The starting design is a 122-residue nanobody against a bacterial DUF5615 domain-containing protein. It sits across helices and neighbouring loops of the target, using all three CDR loops and a little framework.

Target sequence: MRYYLDEDLSPLAAQTARAHGVDATCSHECGRNGASDDAQLAFAAAEGRVMVTRNARDYCRFTEEFQRLGLPHAGLLLVPPSLPNDAPWRIGLALVQYDRAHPQGMAPYMVDYLRPPTAEK

Starting nanobody: QVQLQESGGGLVQPGGSLTLSCAASGYTSGILIMGWFRQAPGKENEGVAAITIRYGSTTYADSVKGRFTISRDNAKDTVYLRMNSLKPEDTAIYYCASLTLDRSGLSATIYWGQGTQVTVSS

Here is the predicted structure of the unmutated complex.
Amino acid sequence: MRYYLDEDLSPLAAQTARAHGVDATCSHECGRNGASDDAQLAFAAAEGRVMVTRNARDYCRFTEEFQRLGLPHAGLLLVPPSLPNDAPWRIGLALVQYDRAHPQGMAPYMVDYLRPPTAEK
Amino acid sequence: QVQLQESGGGLVQPGGSLTLSCAASGYTSGILIMGWFRQAPGKENEGVAAITIRYGSTTYADSVKGRFTISRDNAKDTVYLRMNSLKPEDTAIYYCASLTLDRSGLSATIYWGQGTQVTVSS
């Protein structure tokens, strides 16, 4: 799968995931900071990327809207409080763990949570 | 800012085929996704098919999978809906839509065409 991290997540999370062979990028690296949540989701969907965010309320609402309208959506992956922003490499490792656990990818409009990584590095 | 013009609707017998076109003009460089919606008499608007502009990834309603194909000609800023094995329940007004970023890239808007009638009748 391919992933897109919103602006609230450090670019170091995306870099860590890429170092382990996972195609991940973020709002910071794509120059999309400041875009509204629906514009961020539209960009992720247009790029065939799973949207990765901490903002469950807004992105779940927009996921429902995209589904109602039949718009493309590659999946929504939520960062839980157990993966705080002060350890962004752990968020990247959690993403790697998720990617390896889902070789067939996410269903369209699927919503799921990252799990803390079991690997130390 | 984006204008969408549909064409290719008409009357066709069950089992027949029809291809719809939607030409985009105006601010086309911001278009991320184009698609087709339909509204049958007395029913709500239903998403039929959509395509992402950069990668060509497609999404279809379950009711049209295997019968309809969406495609895009980027040189013409045009999307097509090839409809095969048409059924009376496919009778509807078909609307083209685009999900388009504004010039700042900070928000997205759906633009709609005026619609084209497809009638499937024996």
């Amino acid at each position: 799968m391919r992933y897109y991290l919103d602006e609230d997540l450090s670019p170091l999370a995306a870099q860590t995931a890429r170092a382990h062979g996972v195609d991940a990028t973020c709002s910071h690296e794509c120059g999309r900071n400041g875009a509204s949540d629906d514009a961020q989701l539209a960009f992720a969907a247009a790029e065939g990327r799973v949207m990765v965010t901490r903002n469950a309320r807004d992105y779940c609402r927009f996921t429902e809207e995209f589904q109602r309208l039949g718009l493309p959506h590659a999946g929504l992956l939520l960062v839980p409080p157990s993966l705080p922003n002060d350890a962004p490499w752990r968020i990247g490792l959690a993403l790697v763990q998720y990617d390896r656990a889902h070789p067939q990818g996410m269903a369209p409009y699927m919503v799921d949570y990252l799990r803390p990584p079991t690997a130390e590095k | 800012q984006v204008q969408l013009q549909e064409s290719g609707g008409g009357l066709v017998q069950p089992g027949g085929s029809l291809t719809l076109s939607c030409a985009a003009s105006g601010y086309t460089s911001g278009i991320l996704i184009m698609g087709w919606f339909r509204q049958a008499p007395g029913k709500e608007n239903e998403g039929v098919a959509a395509i992402t502009i950069r990668y060509g990834s497609t999404t279809y309603a379950d009711s049209v999978k295997g019968r309809f194909t969406i495609s895009r000609d980027n040189a013409k800023d045009t999307v097509y809906l090839r409809m095969n094995s048409l059924k009376p329940e496919d009778t509807a007004i078909y609307y083209c839509a685009s999900l388009t970023l504004d010039r700042s890239g900070l928000s997205a808007t759906i633009y709609w065409g005026q619609g084209t009638q497809v009638t499937v009748s024996s």

All structures and binding outcomes here are inferred by computation, not measured. Numbering is sequential along each chain, not by an antibody scheme, and residues belong to the nanobody unless marked as the target's.

L32, I33, F37, A50, T52 and L99 cover a nonpolar patch of target A42, A46, F66, L69 and P72. In CDR2, R54 and Y55 meet target E47. In CDR3, L101 and A108 rest on target A39, while L106 lies along the target loop at G34 to S36.

## Variant 1: position 55

Y55 hydrogen-bonds to target R2 and E47. Does swapping Y to K at position 55 damage binding? It doesn't; predicted binding is stable, and the starting design remains the parent sequence. Lysine still rests against target E47 but loses both hydrogen bonds, suggesting that they are dispensable.

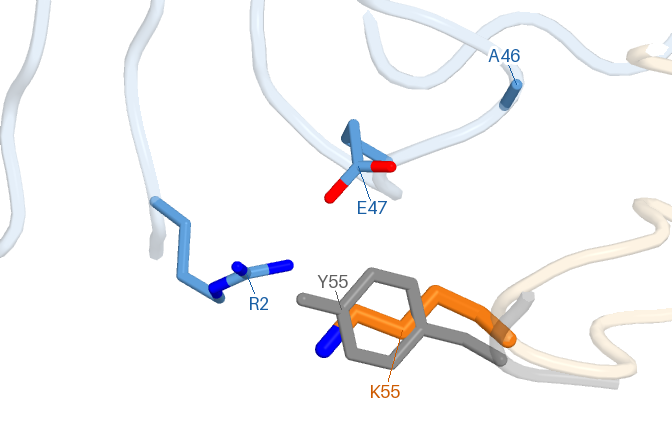
Y to K at position 55, with the old side chain gray, the new one orange, and target R2, A46 and E47 blue. Only one of the repeated predictions is pictured each time, with dashes for its possible hydrogen bonds; the text counts only contacts that most of the models share.

## Variant 2: position 54

R54 forms a salt bridge with target E47. Does R to F at position 54 leave affinity intact? No, predicted affinity drops sharply, and the swap is discarded. No reliable bound arrangement emerges, plausibly because phenylalanine cannot replace the charge pairing.

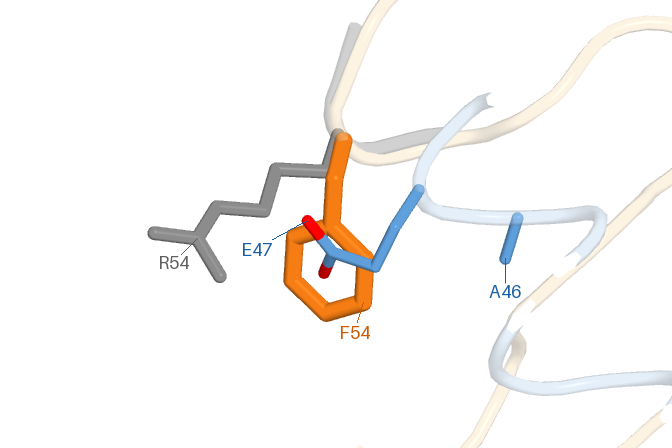
R to F at position 54, with target A46 and E47.

## Variant 3: positions 52 and 106

T52 touches target A46 and P72, while L106 touches target G34 and A35 and hydrogen-bonds to target S36. Would T to I at position 52 with L to W at position 106 change binding? Yes, it is predicted to be far weaker, so neither stays. The nanobody cannot be placed with confidence. Either larger side chain might crowd the interface.

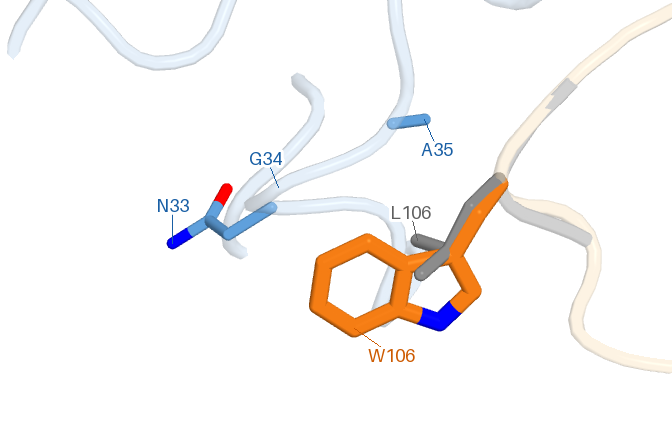
L to W at position 106, with target N33, G34 and A35.

## Variant 4: position 99

L99 in CDR3 lies against target A42 and F66. Does L to W at position 99 enhance binding? No, it reduces modelled binding and is dropped. Tryptophan meets target L71 instead. New contacts appear at L32 and T59, but L106 loses a hydrogen bond to target S36, suggesting that the bulky ring shifts the fit.

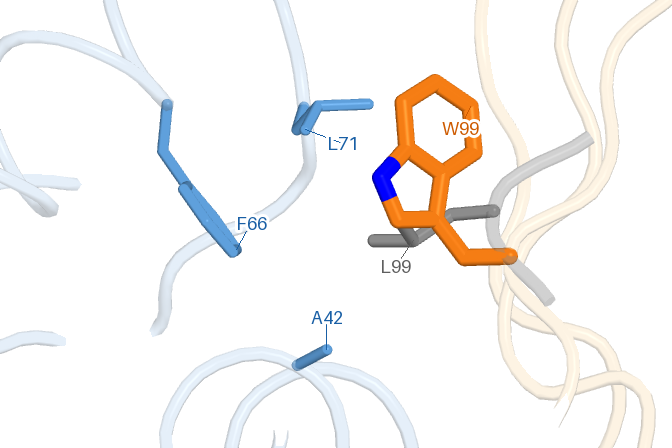
L to W at position 99, with target A42, F66 and L71.

## Variant 5: position 55

What does Y to R at position 55 do, replacing the tyrosine bonded to target R2 and E47? It enhances predicted binding, and this variant becomes the parent sequence. Arginine lies against both residues and hydrogen-bonds to the backbone of target E47. This fit may offset the like charge of target R2, though the contacts leave the cause uncertain.

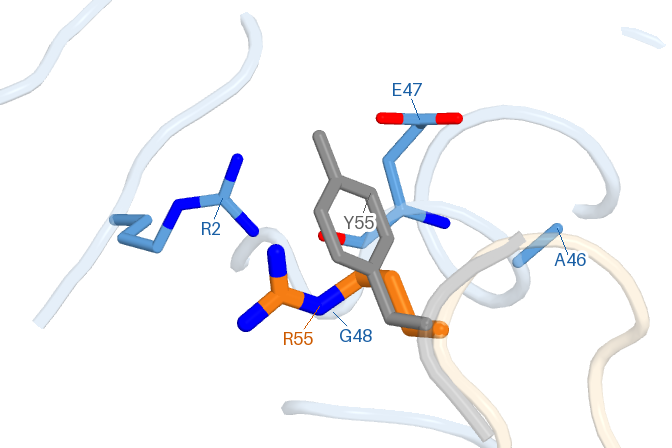
Y to R at position 55, with target R2 and E47.

## Variant 6: positions 106 and 107

L106 lies along target G34 to S36, and S107 grazes target S36 and A39. Is the interaction likely to be reinforced by L to R at position 106 with S to Y at position 107? Yes, it is predicted to strengthen, and both join the parent sequence. R106 keeps the backbone pairing with target S36 and regains a further hydrogen bond there, while Y107 leans on the same residue. A closer hold on this loop may help, but neither swap can be credited alone.

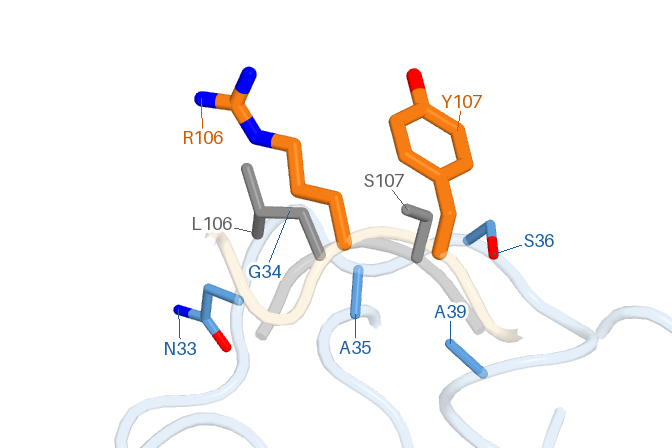
L to R at position 106 and S to Y at position 107, with target A35, S36 and A39.

## Variant 7: positions 99 and 106

L99 contacts target A42 and F66, and R106 contacts target A35 and S36. Does L to Y at position 99 with R to M at position 106 damage binding? It does; computed binding suffers, and both are dropped. Y99 adds a hydrogen bond to target D38 and contact with target L71, while M106 keeps the backbone bonds. I33 loses target A46, but the contacts do not clearly explain the decline.

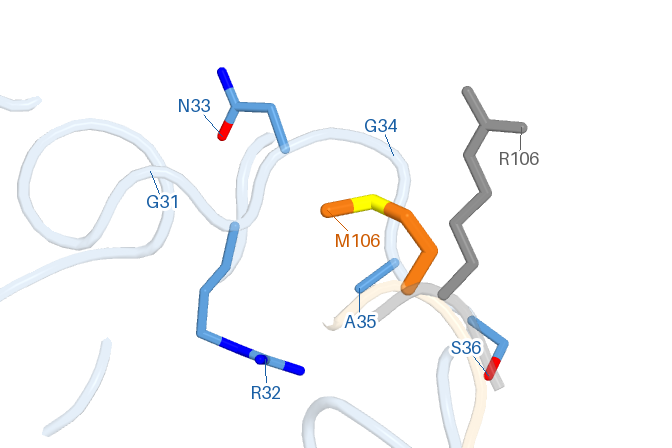
R to M at position 106, with target G34, A35 and S36.

## Variant 8: positions 55 and 106

R55 bonds to the backbone of target E47, and R106 to target S36. Does R to Y at position 55 with R to K at position 106 preserve affinity? No, expected affinity falls, so the parent sequence stands. Y55 bonds to target E47, though not to its backbone, and K106 retains the bonds to target S36. Undoing the earlier gain at position 55 is a plausible cause.

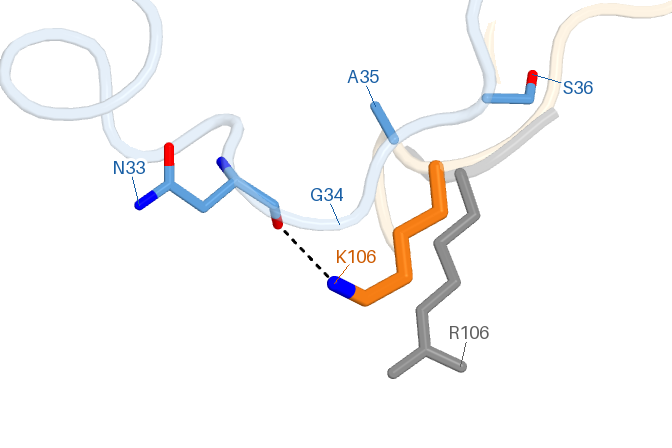
R to K at position 106, with target G34, A35 and S36.

## Variant 9: position 57

S57 in CDR2 has no lasting contact with the target. Would S to I at position 57 make the nanobody bind any differently? Yes, it is predicted to bind more strongly, and the swap enters the parent sequence. Isoleucine brushes target A45, G48 and P72, and R55 settles against target R2. It may extend the nonpolar interface or steady CDR2.

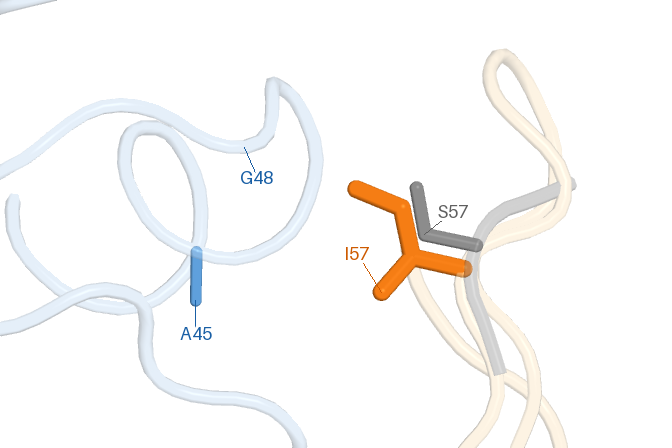
S to I at position 57, with target A45 and G48.

## Variant 10: position 55

R55 rests against target R2 and E47. Does R to D at position 55 enhance binding? No, it greatly reduces predicted binding and is discarded. Aspartate gains a salt bridge with target R2 but loses contact with target E47. That loss, with a negative charge near the glutamate, probably outweighs the new pairing.

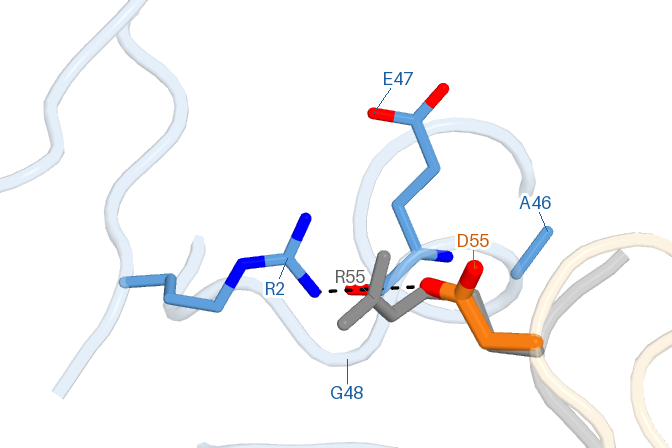
R to D at position 55, with target R2 and E47.

## Variant 11: positions 32 and 107

L32 in CDR1 sits on target A42 and A46, while Y107 now only skims target S36 and A39. What does L to F at position 32 with Y to R at position 107 do? The pair severely impairs modelled binding and is not kept. F32 adds target F43, and R107 keeps the same faint contacts, so the contacts leave this loss unexplained.

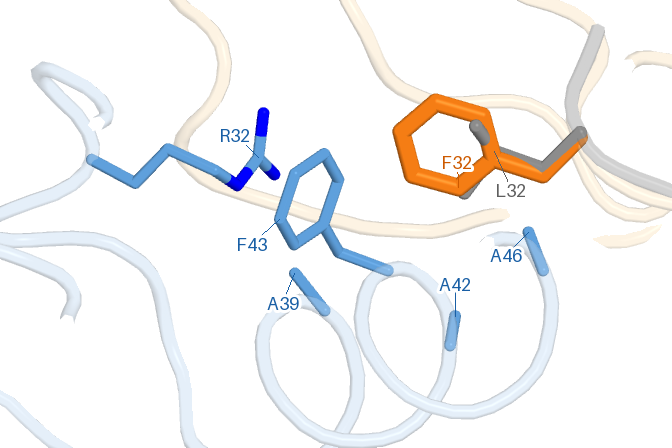
L to F at position 32, with target A42, F43 and A46.

## Variant 12: positions 55 and 106

R55 touches target R2 and E47, and R106 bonds to target S36. Is R to K at both positions 55 and 106 likely to reinforce the interaction? No, it is predicted to stay about the same, and both arginines remain. K55 still rests on target E47, and K106 keeps the backbone bonds, which may be enough.

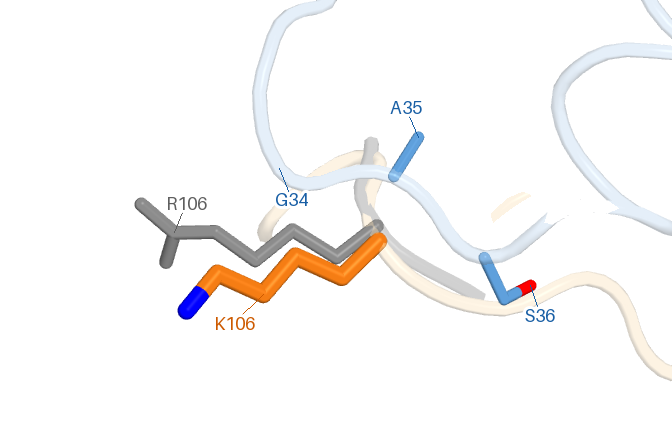
R to K at position 106, with target G34, A35 and S36.

## Variant 13: position 107

Y107 lightly touches target S36 and A39. Does Y to W at position 107 harm binding? It doesn't; predicted binding holds steady, and tyrosine stays. Tryptophan lies more fully against target S36, apparently without benefit.

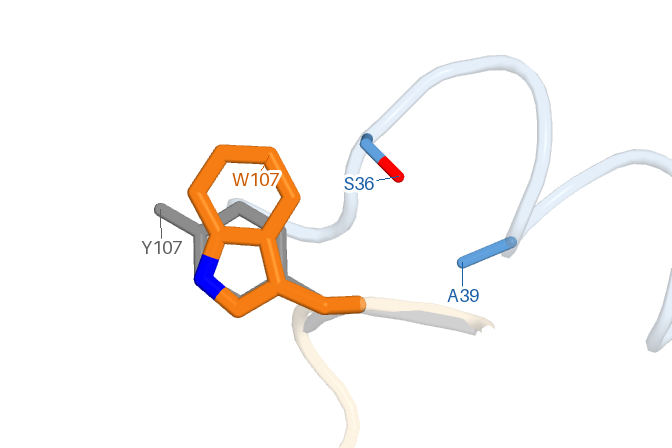
Y to W at position 107, with target S36 and A39.

## Variant 14: position 57

I57 brushes target A45, G48 and P72. Does I to R at position 57 leave affinity intact? No, computed affinity drops steeply, and isoleucine stays. Arginine contacts only target G48, and its charge probably suits this nonpolar edge poorly.

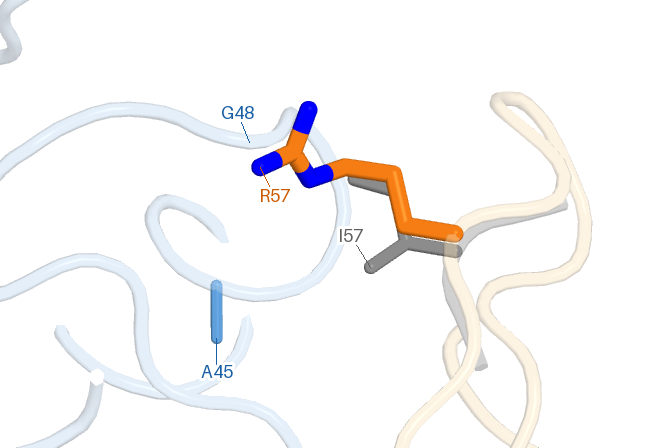
I to R at position 57, with target A45 and G48.

## Variant 15: positions 108 and 110

In CDR3, A108 rests on target A39, and I110 grazes target L69. Would A to I at position 108 with I to V at position 110 alter binding? No, predicted binding is essentially the same, and neither is kept. I108 adds target A42, but V110 makes no steady contact, L99 loses target A42 and L101 loses target A39. Gains and losses may cancel.

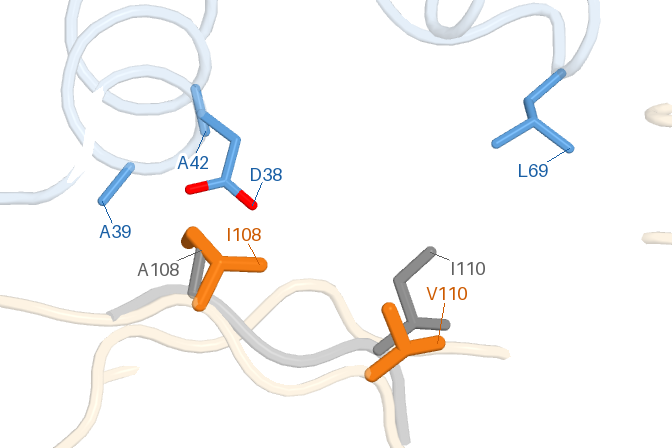
A to I at position 108 and I to V at position 110, with target A39, A42 and L69.

## Variant 16: position 57

I57 just reaches target A45, G48 and P72. Does I to V at position 57 enhance binding? No, it reduces expected binding and is dropped. Valine is also nonpolar but holds no lasting contact, presumably because it is too short.

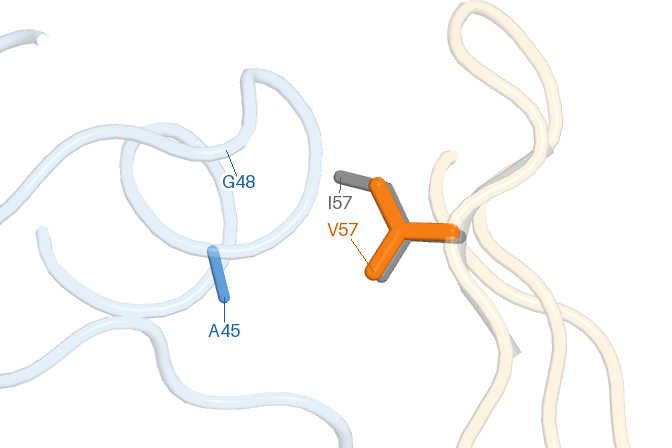
I to V at position 57, with target A45 and G48.

## Variant 17: position 55

R55 touches target R2 and bonds to the backbone of target E47. What does R to Q at position 55 do? It leaves predicted binding about unchanged, and arginine stays. Glutamine keeps only the packing against target E47, suggesting that neither the positive charge nor the backbone bond is essential.

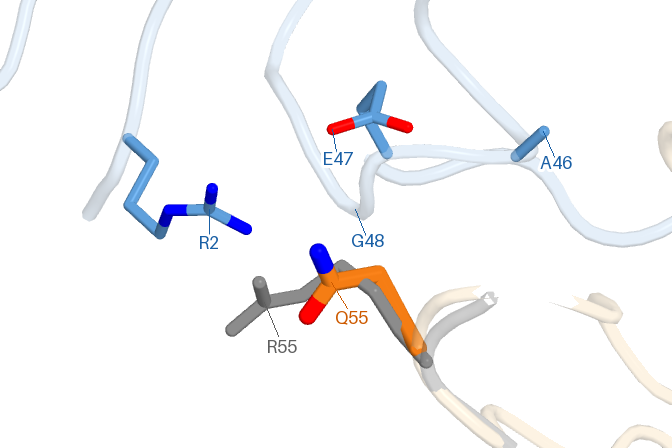
R to Q at position 55, with target R2 and E47.

## Variant 18: positions 54 and 106

R54 pairs with target E47, and R106 bonds to target S36. Is the interaction likely to be reinforced by R to D at position 54 with R to P at position 106? No, it is predicted to be badly undermined, and both are discarded. P106 preserves the bonds to target S36, whereas D54 puts a negative charge beside target E47. Repulsion is the likelier cause, although the swaps are not separated.

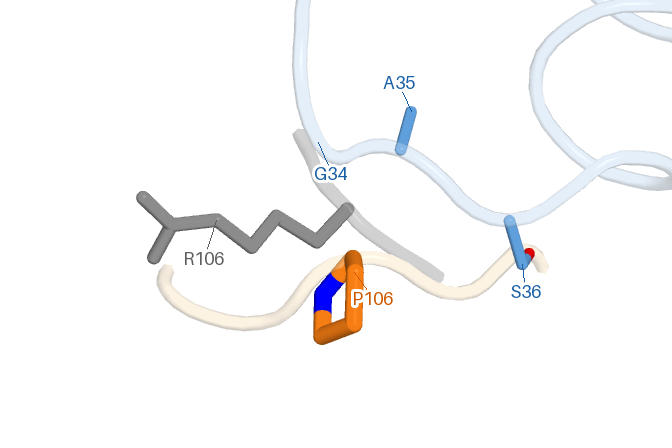
R to P at position 106, with target G34, A35 and S36.

## The resulting design

The best design is variant 9, carrying Y to R at position 55, S to I at position 57, L to R at position 106 and S to Y at position 107. It is predicted to bind far better than the start, with a confidently modelled interface.

Final sequence: QVQLQESGGGLVQPGGSLTLSCAASGYTSGILIMGWFRQAPGKENEGVAAITIRRGITTYADSVKGRFTISRDNAKDTVYLRMNSLKPEDTAIYYCASLTLDRSGRYATIYWGQGTQVTVSS

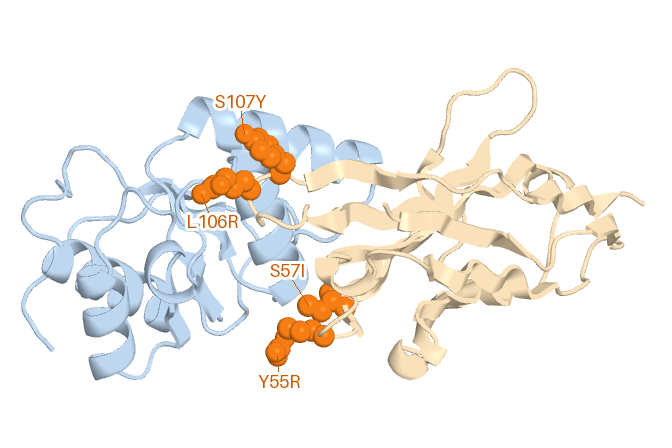
The final complex, with the target pale blue, the nanobody pale orange and side chains that differ from the start as orange spheres.

## What this target wants

In CDR2, the predictions favor arginine at position 54, paired with target E47, and a long polar side chain at 55 against the same glutamate. Arginine serves there, and glutamine does about as well. At 57 they favor isoleucine, which is nonpolar and long enough to reach the target.

Over the target's nonpolar patch, the favored design keeps leucines at 32, 99 and 101. Position 106 holds target S36 through backbone bonds that several side chains preserve. Arginine there with tyrosine at 107 is favored as a pair, and tryptophan at 107 is comparable.

The predictions argue against losing R54, placing aspartate near target E47, or shortening or charging position 57. Larger aromatic rings at 32, 99 or 106 also accompany weaker predicted binding, though only tryptophan at 99 is tested alone.